Biochemist: The feature that catches my eye on this target, a RES domain-containing protein from Xanthomonadales, is a phenylalanine in a loop, with a lysine two residues further on. Greasy and charged surface sit side by side there. The target's sequence is: MCWPPTRIAFWRPRSANTVRKRMPAGKPWVSKPPAMRPLAVGPIYWHVYHADYPPLSANPFSKARLALVDPEGGKKSPFGMFYLASDFAGALWEVVLRYVEPDDARNVRVDIATLAGMRAVRLRLRRDGAPVLELGQPGLRMLFAADSPESVAVASLIAEPDHHKTHTEAARLREDLIRVGVGDMPVLAWPSRQHNPSTVYLAYAPPMAADWWELVDEPQPLDTPAGHALIRAELERCGFHWVPLETNATPPPEEP
The binder is a nanobody, numbered sequentially along its chain, and it starts as: QVQLVESGGGLVQSGDSLRLSCTASGRSISNLDMGWYRQAPGKRRELVADILFYGGTKYADSVKGRFTISRDNTKDTVYLQMNSLKPEDTAVYYCNAVHEGVPLEYWGKGTQVTVSS

The predicted pose of the binder on its target:
């Protein structure tokens, strides 16, 4: 299992000269070690993963929101990204339902080929959790005043649809934390863009490790009739109807 | 498991066009982020372009406006259309596939592109 990120990668954030700025120029994420609450021990966290890997494997190739990516490309990040959601709906909408496109009758066409090998698992922390840096309200007030330009910039960052644009800010956050003596990346938390009532958590490995987590029960395959029924139930809870893909249509190919 | 096979490389003149293809087998690419990387002799491998499974694209500054990445999920194939080629584009071009939610990464064996002045 490729749990820890590779340690020989020359991962260094590049200058942000080709990326739009999201924070006001010259304003760090932190100017002193932030006061952070621990990730809560009692709740259930949901994680979606692929059956080719153990359920607690972090992904050093992730290009998702706030990933710490290799700035040169072509190499593993020295960090693995491990995303969790506060509930099943959040996990589904973030991972397998991300670009559902309903029509006027609220029909949706989820391609079952994208579910192949996908599993959902419920996790509980084994012990006191690592610190959480909260990027959503009200916790963001620990970093910036609620009406500040910085708070608005963070709100824009967590709503940004193009994940590539979040990677520069993630790298800058890491640098700012190191500068104030926080060597380990905290867990980041924010409201899901895909399912607003849910919270998304990003744990970086390191320091995240498989022994942080207990599997509450057996993983749920999403590519079985039972898994499809759970997805259909979630879609129906949102007022959508899962219908088959059209096999004889010639509409435009998948549009971004 | 995914196996990636690149094709379409060759020797061309400055200003010419080439189209690279990368065909996957063993798994649908519909939920994979696909990309093209290149490595010139004595240089580090660099990202050329990628296309995320939901369609977002990114290009290296050196190729913006000249190269276009696209995908055809029904053929499990990703393309790199390379226009206005320059000698600086000479490299081995590698296809890459990653899954956002799992630590899967696959590489093709590469295809040589050589651009004469």
How does it sit on that loop?

Structural biologist: The phenylalanine is the target's F61, and the lysine is K63. In the starting model, the binder's CDR3 runs along this loop: V98 and E105 touch F61, while P103 sits on Y53, S57 and N59. From CDR2, the binder's D50 forms a salt bridge with K63. Everything here, from the structures to the effects on binding, is computed from models and has yet to be tested in the laboratory.

Biochemist: Start with V102I, in CDR3. V102 touches the target's Y49 and H50, and its backbone hydrogen-bonds to N59. What does one extra carbon do?

Structural biologist: Predicted binding is weaker. The model doesn't settle on a trustworthy arrangement for this variant, so there are no reliable new contacts to compare, and the cause stays open. The parent remains the starting design.

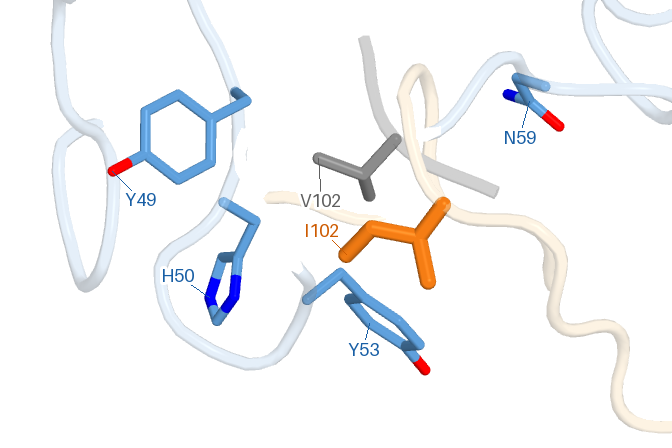
Close-up of V102I, with the old side chain in gray, the new one in orange and the target's Y49, H50, Y53 and N59 in blue. The close-ups each come from a single predicted structure, whose polar contacts are dashed; some don't hold up in repeat predictions, and the text doesn't count them.

Biochemist: Next is R27M in CDR1. R27 hydrogen-bonds to the target's H50 and pairs with its D52. Methionine is uncharged; does that matter?

Structural biologist: The edit is predicted to be harmless. M27 makes no lasting contact with the target, but the binder shifts, and framework L47 now meets G73 while D50 packs against H164. Those gains may offset the lost polar contacts. The parent stays as it was.

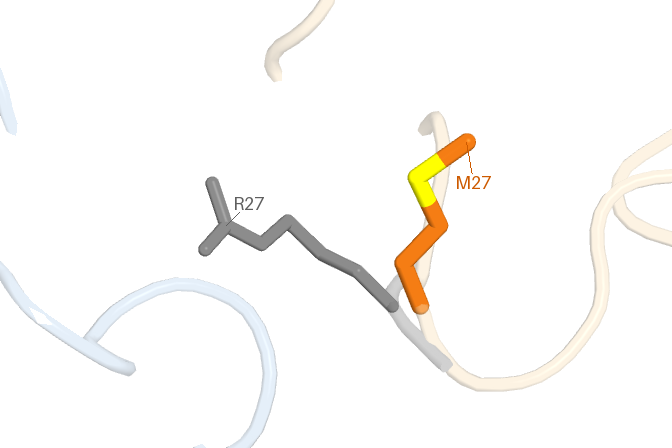
Close-up of R27M, with the old binder laid over the new pose and no target residue near enough to be drawn.

Biochemist: Now two CDR2 edits together, F53L/G56Y. F53 only grazes the target's V95 and R98, and G56, having no side chain, makes little of H164. What happens?

Structural biologist: This variant scores far above the parent. L53 now rests on R98, and Y56 covers P161 and D162. The binder also shifts, bringing N31 against Y99 and letting the Y54 side chain hydrogen-bond to the backbone of R98. A tyrosine where there was no side chain plausibly adds contact area, but the edits came as a pair, so neither can claim the gain. Both are carried into the new parent.

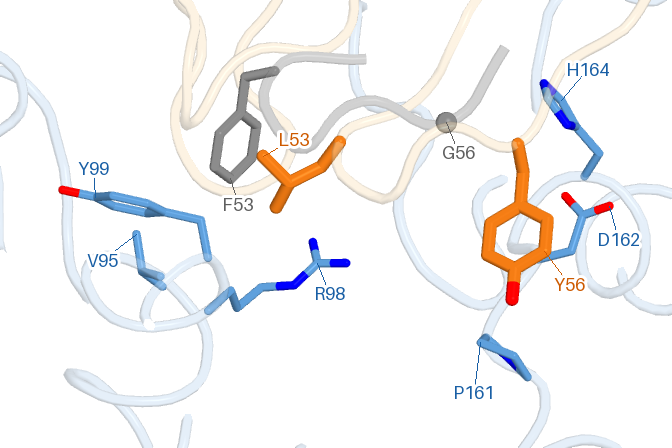
Close-up of F53L/G56Y, with the target's V95, R98, Y99, P161, D162 and H164 drawn.

Biochemist: With those two in place, take Y54Q, also in CDR2. It removes the ring that packs on R98 and bonds to its backbone. How costly is that?

Structural biologist: Predicted binding is essentially unchanged. Q54 hardly reaches R98, so both interactions go, yet nothing else in the contacts shows what makes up for them. The likeliest reading is that Y54 contributes little in this model. The parent keeps its tyrosine.

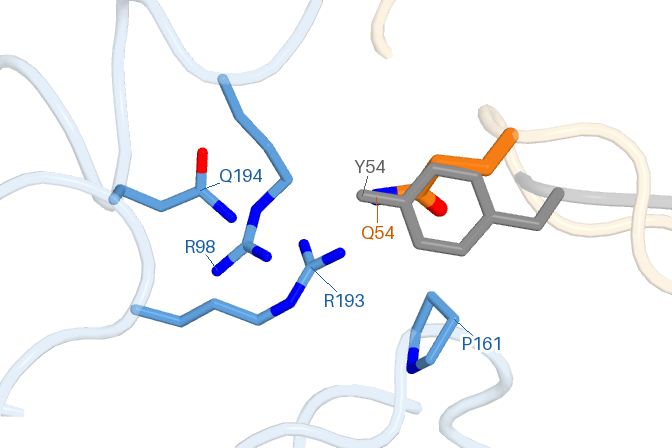
Close-up of Y54Q, with the target's R98, P161, R193 and Q194 drawn.

Biochemist: Let me return to V102I, this time on the parent carrying L53 and Y56. V102 now touches the target's V48, Y49, H50 and M118, and keeps its backbone bond to N59. Does the new setting change the answer?

Structural biologist: The edit is disfavored by the calculation here too. This time the pose is clear: I102 keeps the N59 bond and most of its packing, but loses V48. Nearby, H99 comes away from M118 and E100 from K63. The added bulk may be crowding its neighbors. Valine stays in the parent.

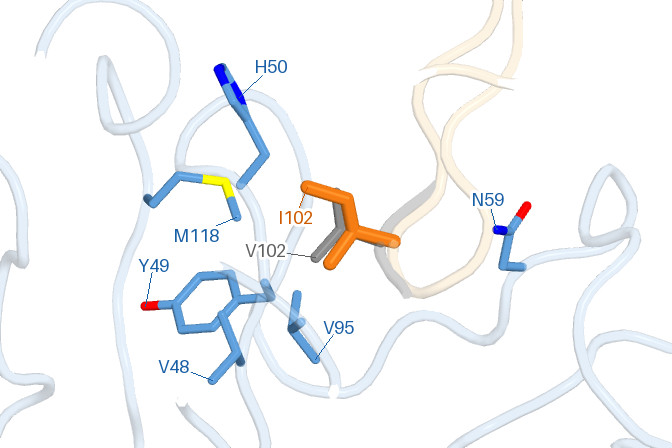
Close-up of V102I on the parent with L53 and Y56, with the target's V48, Y49, H50, N59, V95 and M118 drawn.

Biochemist: One position earlier in CDR3 is G101, which merely brushes the target's V48, N59 and V95. What does G101F do?

Structural biologist: Predicted binding is stronger. F101 packs on A64, Y83, E94 and V95, a largely nonpolar patch that glycine had no side chain to cover. Some contacts are given up: H99 with M118, E100 with K63, and V102 with V48. The ring's new packing probably outweighs them. F101 joins L53 and Y56 in the parent.

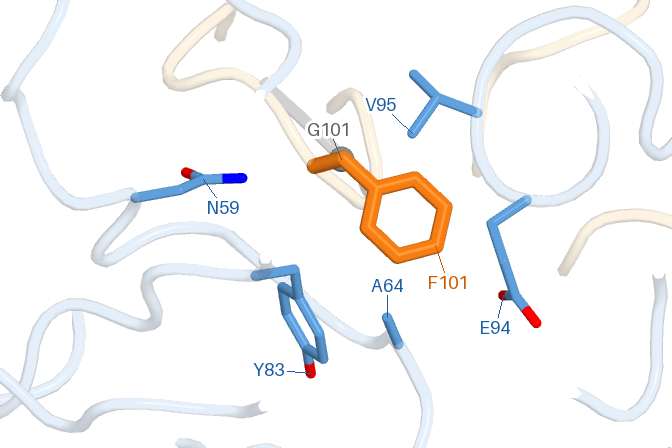
Close-up of G101F, with the target's N59, A64, Y83, E94 and V95 drawn.

Biochemist: Back to CDR2 for a pair, Y54F/K58Q. The first drops a hydroxyl that bonds to the backbone of the target's R98; the second drops a positive charge beside H164. Does either loss show?

Structural biologist: Together they score level with the parent. F54 still packs on R98 and Y99, and Q58 still packs on H164. The retained packing may be what counts, although two opposing effects could also cancel. The parent doesn't change.

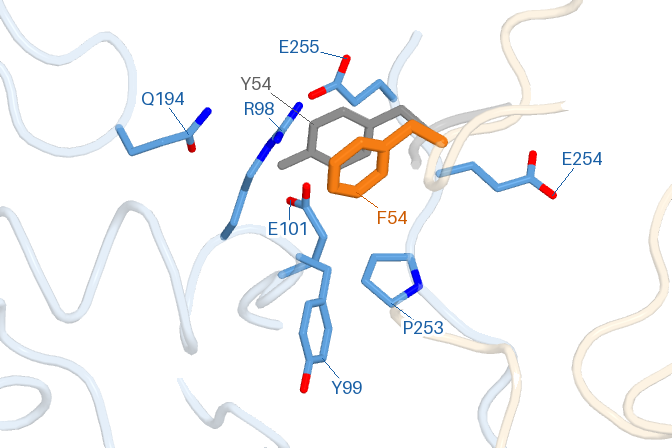
Close-up of the Y54F edit from Y54F/K58Q, with the target's R98, Y99, E101, Q194, P253, E254 and E255 drawn.

Biochemist: V98, in CDR3, lies against the target's F61 and K63. V98F would put a ring where F61 already offers one. How does it fare?

Structural biologist: It scores far below the parent. F98 leaves F61 altogether and lies against K63 and K75 instead. The whole binder shifts, and framework Y37 loses its hydrogen bond to the backbone of G73. The ring is probably too large for the space valine fills, so V98 stays.

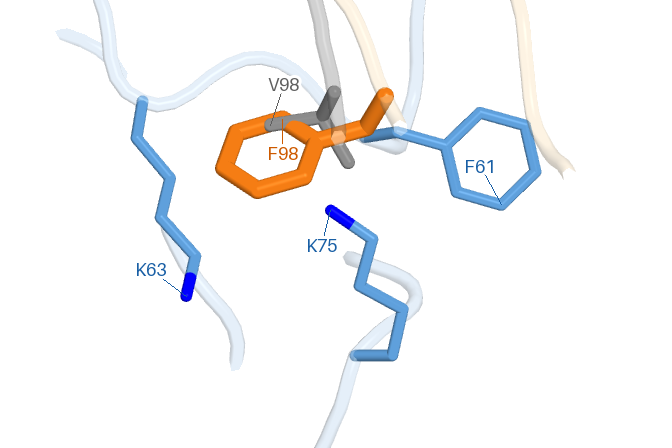
Close-up of V98F, with the target's F61, K63 and K75 drawn.

Biochemist: Consider F101Y, which adds a hydroxyl to the ring packed among the target's A64, Y83, E94 and V95. Is there a polar partner for it?

Structural biologist: There is, but predicted binding is about the same. Y101 keeps all of the ring's packing and gains a hydrogen bond to E94. That gain may be offset by the cost of taking the hydroxyl out of water. The parent keeps F101.

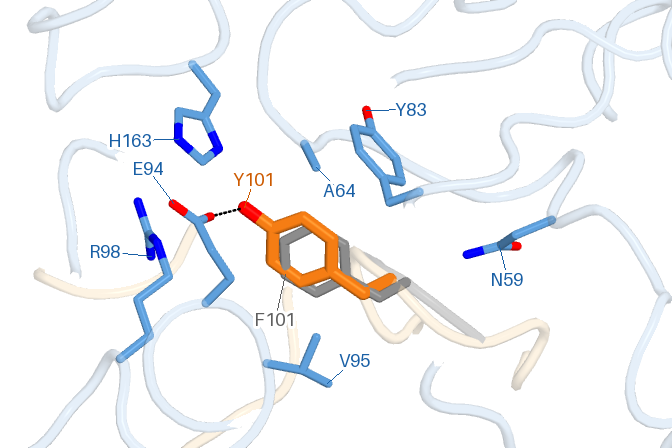
Close-up of F101Y, with the target's N59, A64, Y83, E94, V95, R98 and H163 drawn.

Biochemist: Then V102I once more, now beside F101. In this parent V102 packs on the target's Y49 and H50 and holds N59 through its backbone. What is the verdict in this setting?

Structural biologist: The edit is predicted to be helpful. I102 packs on H50, Y53 and M118 and keeps the N59 bond, while losing Y49. Its larger nonpolar side chain probably makes better use of M118 and Y53. F101 is the only difference from the parent where the same edit was disfavored, so its effect seems to depend on that neighbor. I102 enters the parent, alongside L53, Y56 and F101.

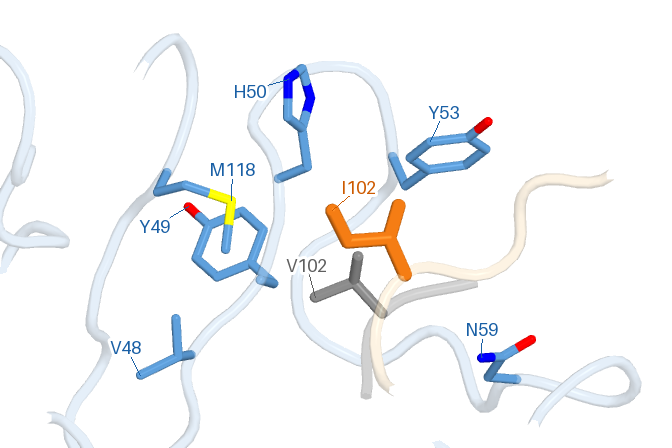
Close-up of V102I on the parent with F101, with the target's V48, Y49, H50, Y53, N59 and M118 drawn.

Biochemist: Next, L52F/H99N. L52, in CDR2, packs on the target's K63 and H164; H99, in CDR3, bonds to N59 through its backbone. What do the replacements do?

Structural biologist: Predicted binding is much weaker. Both new residues keep the direct contacts of the old ones, so the trouble shows up around them: D50 no longer packs on H164, Y54 leaves R98, and Y56 leaves P161. A bulkier ring at 52 could be disturbing CDR2, but the pair can't be untangled. The parent stands.

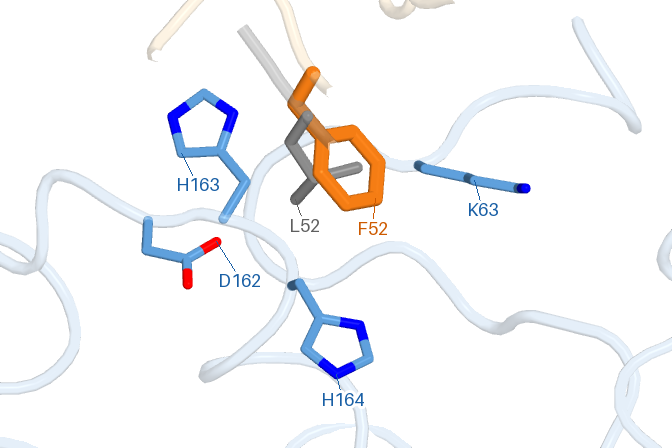
Close-up of the L52F edit from L52F/H99N, with the target's K63, D162, H163 and H164 drawn.

Biochemist: What about I102K/P103T in CDR3? I102 packs on the target's H50, Y53 and M118, and P103 on Y53 and N59.

Structural biologist: This variant is strongly disfavored by the calculation. K102 keeps its backbone bond to N59 but loses M118, while T103 actually gains contact with S57 and A58. The binder shifts as well. Putting a charge where a greasy side chain sat is a likely part of the cost, though the threonine may share the blame. Neither edit is kept.

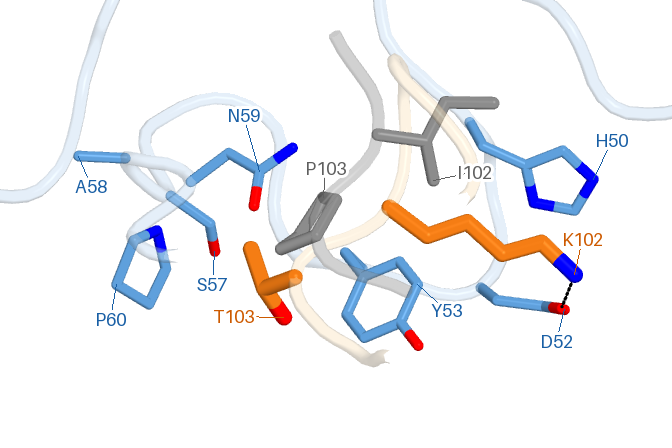
Close-up of I102K/P103T, with the target's H50, D52, Y53, S57, A58, N59 and P60 drawn.

Biochemist: Try position 103 alone, then, with P103R. Can a longer, charged side chain find more of the loop?

Structural biologist: It does reach further, yet predicted binding is weaker. R103 holds on to Y53 and N59 and adds P60. Elsewhere, Y54 loses Y99, V98 loses K63 and I102 loses Y53, though other neighbors gain contacts. A flexible arginine may pay more than proline to be held in place. P103 stays in the parent.

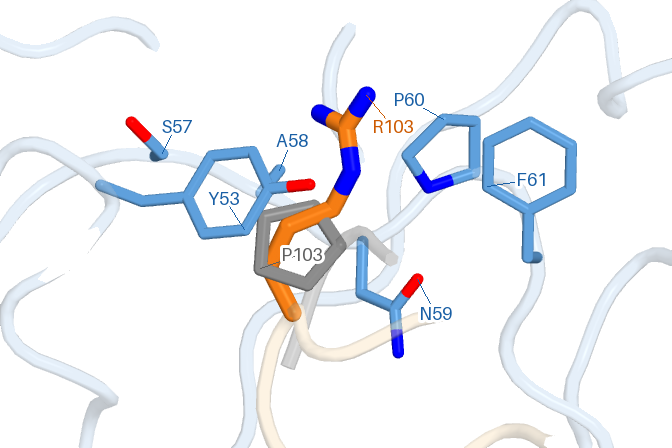
Close-up of P103R, with the target's Y53, S57, A58, N59, P60 and F61 drawn.

Biochemist: Now D33Y/P103D. D33, in CDR1, barely meets the target's K63, and P103 would become acidic. Do they find partners?

Structural biologist: They do, but the variant scores far below the parent. Y33 hydrogen-bonds to H163 and to the backbone of K63, and D103 bonds to S57. In exchange, E100 loses its bonds to N59 and H163, and I102 leaves Y53. The new polar contacts evidently don't repay the losses in this model, and the two edits can't be separated. The parent is unchanged.

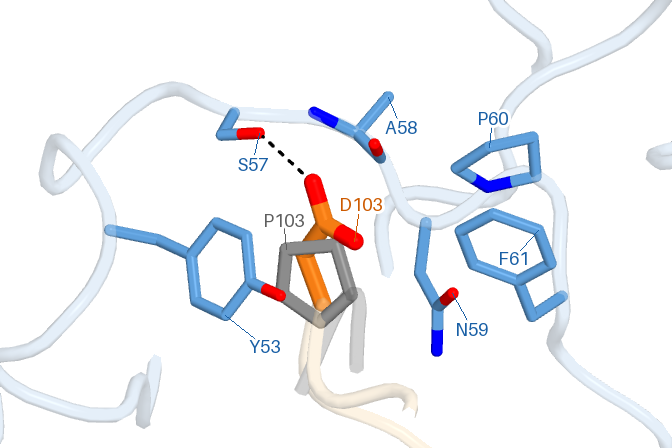
Close-up of the P103D edit from D33Y/P103D, with the target's Y53, S57, A58, N59, P60 and F61 drawn.

Biochemist: And L52R, replacing the leucine that packs on the target's K63 and H164?

Structural biologist: Predicted binding is weaker. R52 gains hydrogen bonds to H163 and to the backbone of K63, but E100 loses its own bond to H163. Bringing a positive charge up to K63 is a plausible cost. L52 remains.

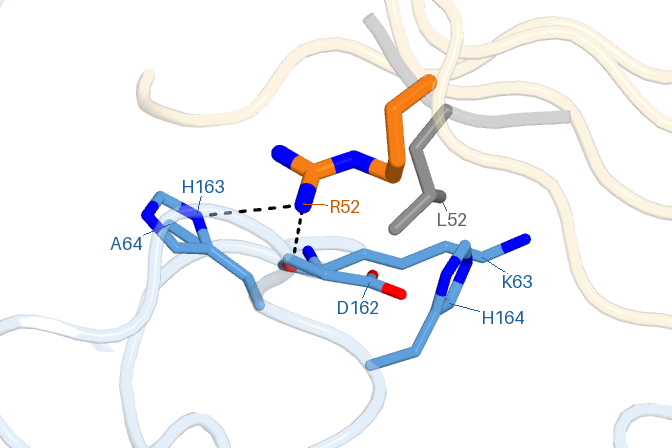
Close-up of L52R, with the target's K63, A64, D162, H163 and H164 drawn.

Biochemist: So which design comes out on top?

Structural biologist: The parent with F53L, G56Y, G101F and V102I, which scores far above the starting design. Its sequence is: QVQLVESGGGLVQSGDSLRLSCTASGRSISNLDMGWYRQAPGKRRELVADILLYGYTKYADSVKGRFTISRDNTKDTVYLQMNSLKPEDTAVYYCNAVHEFIPLEYWGKGTQVTVSS

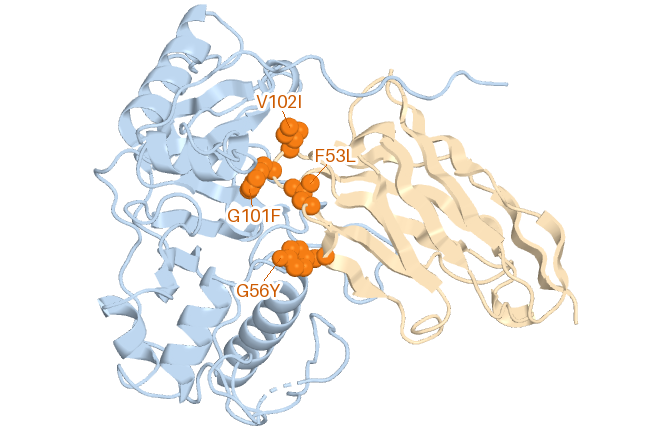
The whole final complex, with the target in pale blue, the binder in pale orange and the side chains that differ from the start as orange spheres.

Biochemist: What does this target want from a binder, then?

Structural biologist: The predictions favor a CDR3 that is nonpolar where it meets the target. Position 101 wants an aromatic ring against Y83 and V95, and phenylalanine and tyrosine score alike. Position 102 favors isoleucine, but only once F101 is there. Position 98 suits a compact valine beside F61, not a larger ring. Position 103 favors proline: arginine alone is worse, and threonine and aspartate each fail in a pair.

Biochemist: And CDR2?

Structural biologist: Leucine is the best choice seen at 52; arginine is worse, and phenylalanine was tried only in a losing pair. L53 and Y56 are favored together, with their shares unknown. Position 54 is tolerant, and so was 27 in the starting design. D50 and E100 face K63, R98 and H163 with acidic groups that suit them, but neither was varied, so their value is an inference. Above all, avoid adding positive charge near K63 or extra bulk at 98, and don't assume that a new hydrogen bond means stronger predicted binding.